Biochemist: Which surface does this minibinder cover on its target, a stress-response A/B barrel domain-containing protein from Microbacteriaceae?

The target sequence is MIKHIVIWRLAAEDASARAASTTAIKEALEPLATVIPGIRSLTVHGNAAFPDANWDVVLLSEFDSVEALEGYQVHPEHVRAAAIVREHVTQRASVDVEA

The starting binder, 83 residues long, is MSEEELKAELRRLLQKAKESGKKEDKAEVVRFMSERAEDLKGVADEMAEDMGFFYLTLNLKDPEEKALAKEFARLMRIILPDQ

This is the structural model for those sequences.
Amino acid sequence: MIKHIVIWRLAAEDASARAASTTAIKEALEPLATVIPGIRSLTVHGNAAFPDANWDVVLLSEFDSVEALEGYQVHPEHVRAAAIVREHVTQRASVDVEA
Amino acid sequence: MSEEELKAELRRLLQKAKESGKKEDKAEVVRFMSERAEDLKGVADEMAEDMGFFYLTLNLKDPEEKALAKEFARLMRIILPDQ
């Protein structure tokens, strides 16, 4: 099992636009759990504290295997979702952890 | 090879593999990606969805196509690194 963790910094500066961006990312990515095989869980959350220090949005996901994660990342539905996410973010970082 | 030529050749190879379903045509897609990975960076973004559909055509129960799928995914991380 692989935990796939991604964090982003949002492009928007004002609170209303930042909340809308977080919702857009959540709506683009969370439905993928029902259409792409090998996803055990996938949720998106906004940062709740220390906005000057912390990144803005997190994806928390778990996959059956590295192979399932590879398939997810190249899946056409994910490619479409990632393009939406890129419209809202300026930076991305990730880590993949064996569990 | 120019950006337009790279895109045209990749599109041609993807279509050829899709139409034939033959392992050798699928291998040709992956070989082209391997040979041109650095050149395809920033150029292949518009074809990323079609490349994703190519991945879905690979039969992971067949050892040769499974190897192609693993190499394809590796090359996609090079060509389209923030997916």

Structural biologist: Its second and third helices cover a mostly helical patch, with the target's nonpolar V74 and P76 between the charged E70 and R80. Its tail reaches the target's R92 on a strand. Every structure and binding outcome here is computed rather than measured.

Biochemist: Round one makes the binder replacements E49Q, Y55R, L56P and R77A. On the target, E49 touches P76 and forms a salt bridge with R80, Y55 covers G71 and V74, L56 meets H75 and P76, and R77 grazes Q73. Is binding improved, impaired or maintained?

Structural biologist: It is predicted to be severely impaired, and the binder cannot be placed reliably. Losing the salt bridge, putting charge against a nonpolar patch and bending a helix with proline could each contribute.

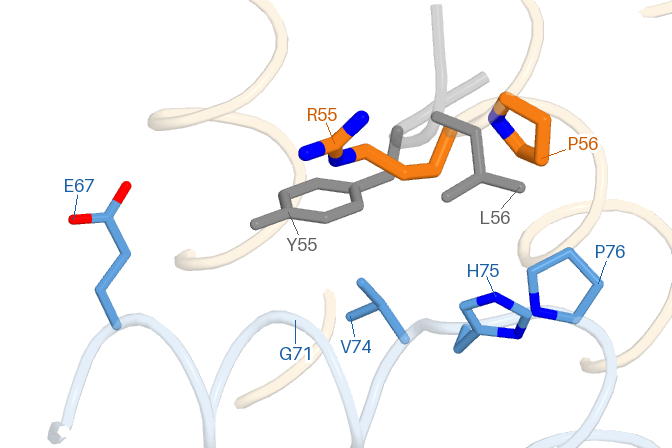
Binder replacements Y55R and L56P near target G71, V74, H75 and P76, with old side chains gray, new ones orange and target residues blue. Dashes in these pictures mark polar contacts in a single prediction; the description keeps to bonds found in a majority of the models.

Biochemist: Round two returns to the start for M76I and Q83V. The binder's M76 rests on target V74, and Q83 has a backbone hydrogen bond with target R92. Would this variant outcompete the working design?

Structural biologist: No, it is expected to lose. With no dependable pose, contacts cannot say why, though branched isoleucine may lack methionine's reach.

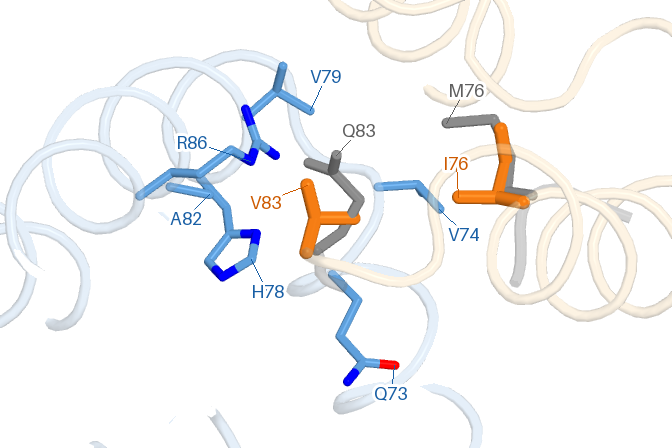
M76I and Q83V near target V74, H78, A82 and R86.

Biochemist: Round three combines L56K, R77Q and Q83E, where the old residues meet the target at H75 and P76, faintly at Q73, and at R92, respectively. True or false: this costs binding.

Structural biologist: True, and the predicted loss is large. The new contacts are uncertain, but charged lysine is plausibly a poor substitute for a leucine lying against two rings.

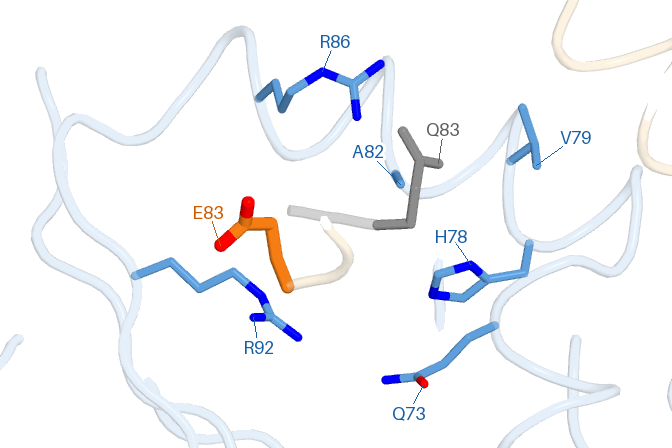
Q83E, overlaid on the earlier pose, near target Q73, H78, R86 and R92.

Biochemist: Round four is E49D alone, changing the glutamate that touches target P76 and pairs with R80. Does it strengthen the hold?

Structural biologist: No, modelled binding gets weaker, and no trustworthy pose emerges. Aspartate keeps the charge but is one carbon shorter and less suited to helices, so reach or helix stability probably matters.

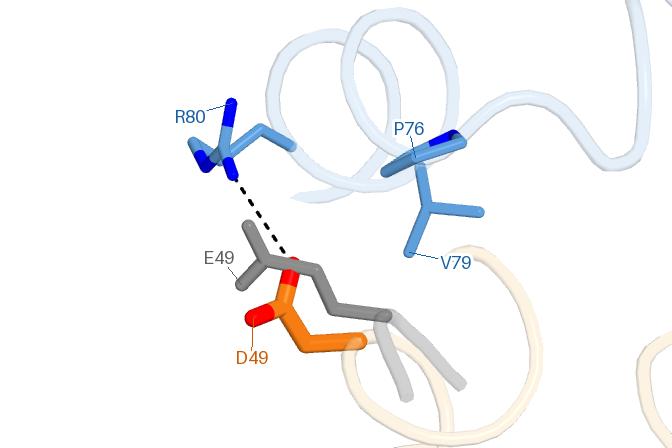
E49D beside target P76, V79 and R80.

Biochemist: Round five pairs A48F with Q83V. A48 only brushes target V79, while Q83 bonds to target R92. Does the variant gain or lose affinity?

Structural biologist: It loses predicted affinity. F48 still hardly reaches V79. V83 keeps the backbone bond and settles against target A82 and R86, and the binder's D45 and P81 also engage R86, while its A73 leaves target E70. These mostly added contacts do not explain the loss.

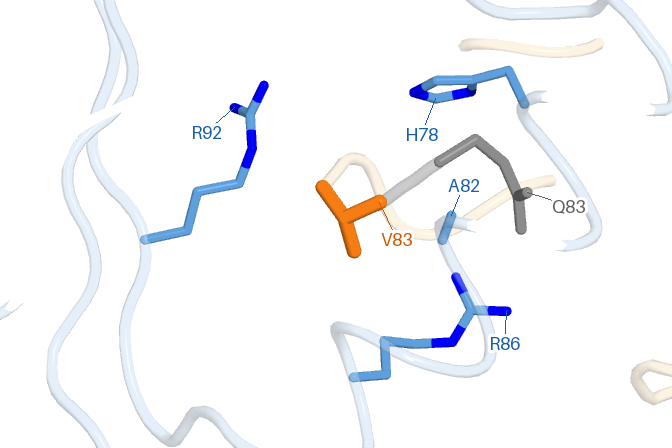
Q83V near target H78, A82, R86 and R92, with the old binder overlaid on the new pose.

Biochemist: Round six has E49Q, G52A, L56K and A73M. On the target, E49 meets P76 and R80, G52 skims V74 and P76, L56 covers H75 and P76, and A73 touches E70. Do these impair binding?

Structural biologist: Yes, computed binding falls sharply, leaving no credible arrangement to inspect. Neutralizing E49 and giving position 56 a charge are suspects, but neither is isolated.

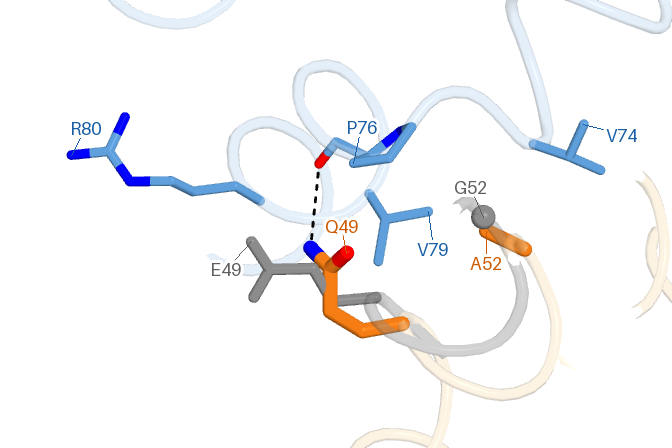
E49Q and G52A near target V74, P76, V79 and R80.

Biochemist: Round seven brings K70E and F72K. The binder's K70 lightly contacts target E67 and E70, and F72 lies on target V74. What is your estimate for binding?

Structural biologist: Likely impaired, by the prediction. The pose is unresolved, but a new acid could repel those glutamates, and lysine may sit poorly against valine.

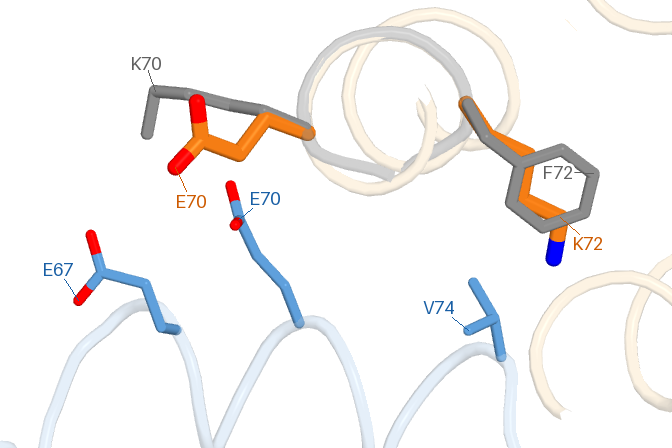
F72K and K70E, overlaid on the earlier pose, near target E67, E70 and V74.

Biochemist: Round eight tries G52Y, L56S and K70H. G52 skims the target's V74 and P76, L56 covers its H75 and P76, and K70 grazes its E67 and E70. Would this outcompete the working design?

Structural biologist: No, it is expected to lose badly, and its placement is unclear. Tyrosine may crowd the space over glycine, while serine gives up leucine's nonpolar surface.

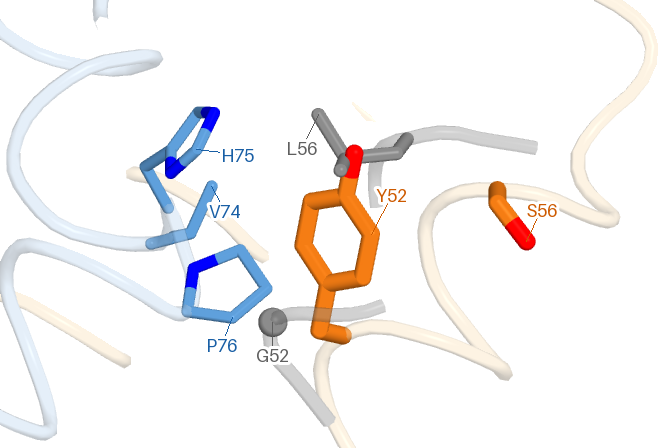
G52Y and L56S beside target V74, H75 and P76.

Biochemist: Round nine is F72I, exchanging the ring that lies on target V74. True or false: some binding is lost.

Structural biologist: False; predicted binding is about the same. I72 makes no lasting target contact, while binder D45 gains a salt bridge with target R86. The ring's contact seems dispensable, but the starting sequence remains the working design.

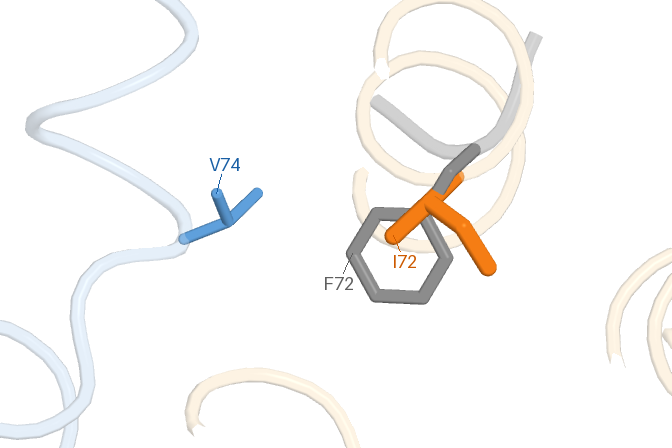
F72I beside target V74.

Biochemist: Round ten is G52S, at the glycine skimming target V74 and P76. Does it strengthen the hold?

Structural biologist: Yes, modelled binding strengthens. S52 nestles against target P76 and V79, although binder A73 loosens from target E70. A small side chain probably fills a gap here. G52S enters the working design.

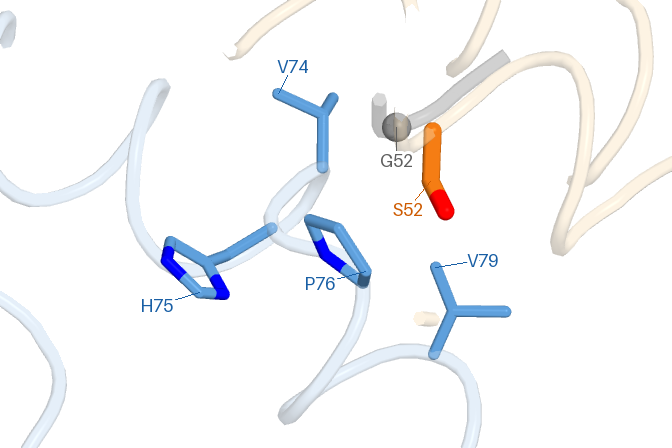
G52S among target V74, H75, P76 and V79.

Biochemist: Round eleven adds D45W and A73V. D45 scarcely reaches target R86, and A73 now only brushes target E70 and V74. Is affinity gained or lost?

Structural biologist: Predicted affinity is gained, and both replacements are kept. W45 spreads over the target's A82, A83 and R86, V73 fits against its E70 and V74, and Q83 picks up its H78. Both larger side chains plausibly turn glancing contacts into buried surface, so the credit cannot be divided.

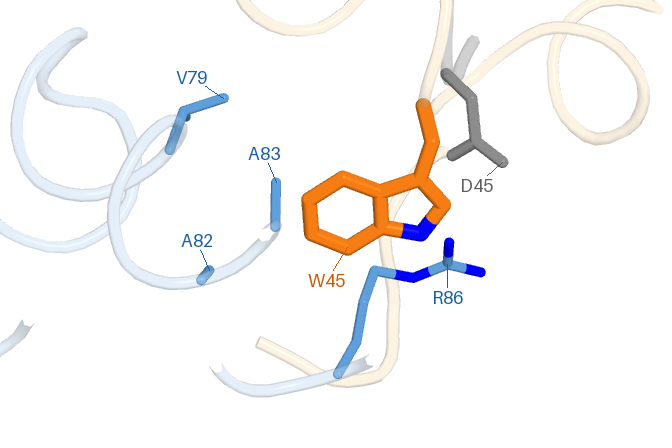
D45W near target V79, A82, A83 and R86.

Biochemist: Round twelve makes S52G and F53E. S52 sits against target P76 and V79, and F53 against P76. Does this impair binding?

Structural biologist: Yes, computed binding is impaired. E53 still touches P76, but G52 only skims V74 and P76. W45 loses target A82 and A83, and Q83 loses H78, although L56 gains H75. Looser packing may be responsible.

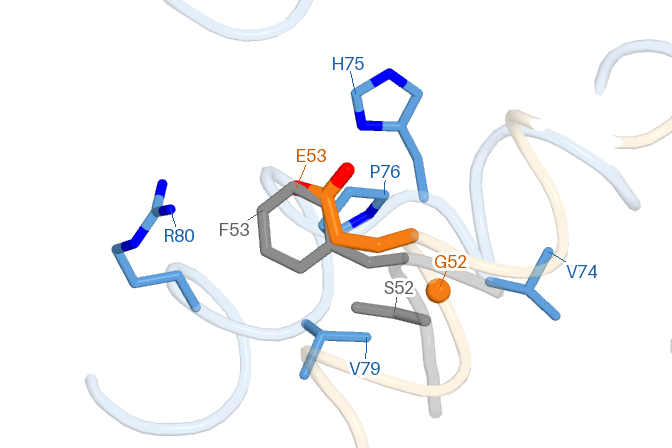
S52G and F53E near target V74, P76, V79 and R80.

Biochemist: Round thirteen takes S52G alone, removing the serine that meets target P76 and V79. Is binding improved, impaired or maintained?

Structural biologist: It is predicted to be impaired. Glycine again makes only glancing contact, and Q83 loses target H78 while L56 gains H75. Serine's packing appears useful in this setting, so it stays, and F53E need not have caused the previous loss.

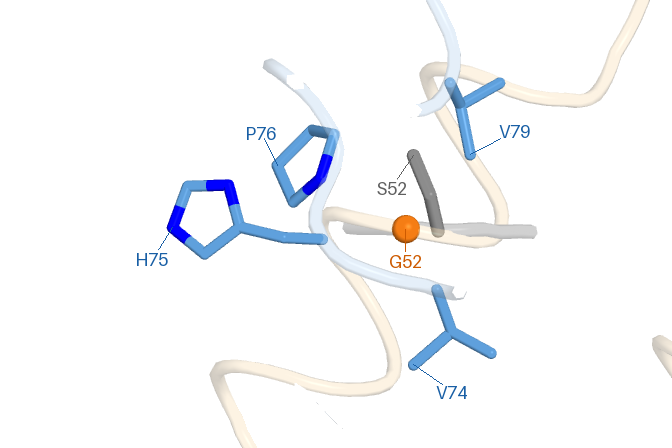
S52G among target V74, H75, P76 and V79.

Biochemist: Round fourteen combines A48G, S52G and L80M. A48 brushes target V79, S52 meets P76 and V79, and L80, in the binder's tail, has no stable target contact. Would this outcompete the working design?

Structural biologist: Yes, it is expected to, and all three are carried forward. G48 and M80 merely graze target V79, and G52 skims V74 and P76, but E49 now lies against target R80 and L56 against H75. Since S52G alone loses, one or both companions apparently compensate, perhaps by letting the helix sit differently.

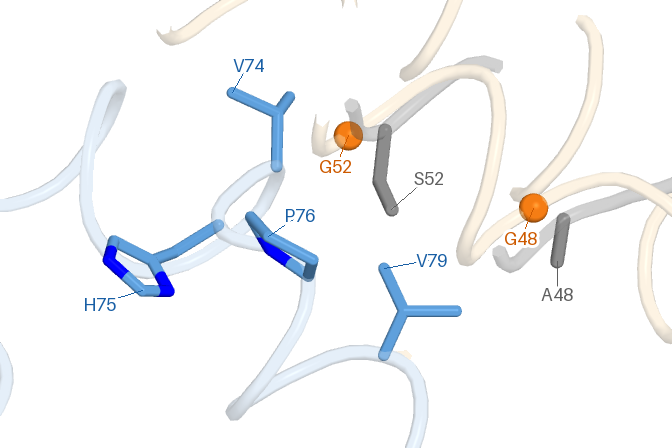
S52G and A48G near target V74, H75, P76 and V79.

Biochemist: Round fifteen tries W45D and V73R. W45 covers target A82, A83 and R86, and V73 touches target E70 and V74. True or false: this costs binding.

Structural biologist: True, modelled binding drops, so neither is kept. R73 lies against target E70 and forms salt bridges with it and E67, but D45 has no persistent contact, and Q83 loses a hydrogen bond to the backbone of target Q73. The new ion pairs probably cannot repay the lost nonpolar packing.

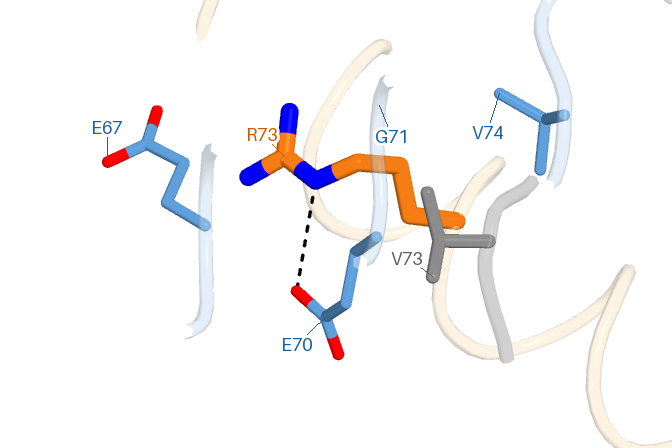
V73R near target E67, E70, G71 and V74.

Biochemist: Round sixteen makes D39E, G42K, F53E and V73T. D39 and G42 have no regular target partners, F53 touches target P76, and V73 touches E70 and V74. Does this strengthen the hold?

Structural biologist: Yes, predicted binding strengthens, and this becomes the working design. E39 and K42 still lack target partners, while E53 and T73 keep their predecessors' contacts, so contacts do not explain the gain. Glutamate and lysine might stabilize the helix better than aspartate and glycine, but no replacement is isolated.

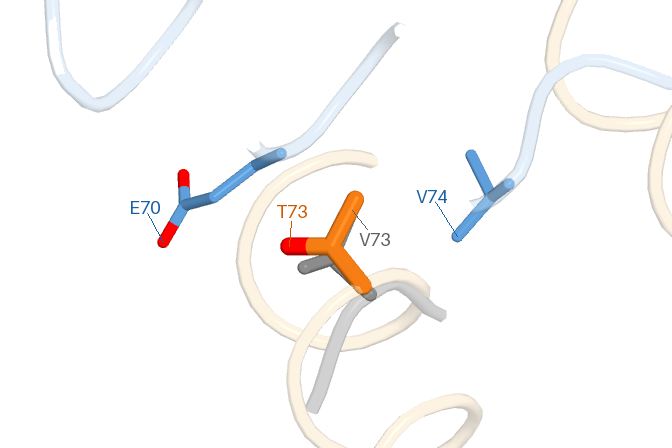
V73T beside target E70 and V74.

Biochemist: Which design is best overall?

Structural biologist: That one, with a confidently modelled interface and far better predicted binding than the start. It carries D39E, G42K, D45W, A48G, F53E, A73T and L80M.

Its sequence is MSEEELKAELRRLLQKAKESGKKEDKAEVVRFMSERAEELKKVAWEMGEDMGEFYLTLNLKDPEEKALAKEFTRLMRIIMPDQ

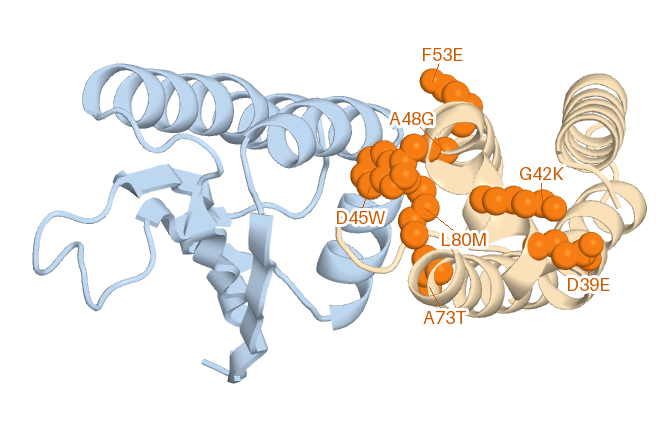
The final complex, with the target pale blue, the binder pale orange and side chains that differ from the start as orange spheres.

Biochemist: What does this target want from a binder?

Structural biologist: The predictions favor nonpolar cover for the target's V74, H75 and P76, supplied by binder Y55, L56 and M76, with either phenylalanine or isoleucine at 72. They favor glutamate at binder position 49 to reach target R80. The best designs also put tryptophan at 45 over target A82, A83 and R86, valine or threonine at 73 against target E70 and V74, and glutamine at 83 beside target Q73, H78 and R92. Binder positions 48 and 52 suit small residues, with serine or glycine at 52 depending on the surrounding sequence, and 53 need not be aromatic.

They argue against shortening E49 and, less certainly because the replacements come in groups, against bulk at 48 or 52, lysine at 72, an acid facing target E67 and E70, or trading packing for salt bridges. Every large predicted loss includes a replacement of L56, so although it never changes alone, that leucine is worth keeping.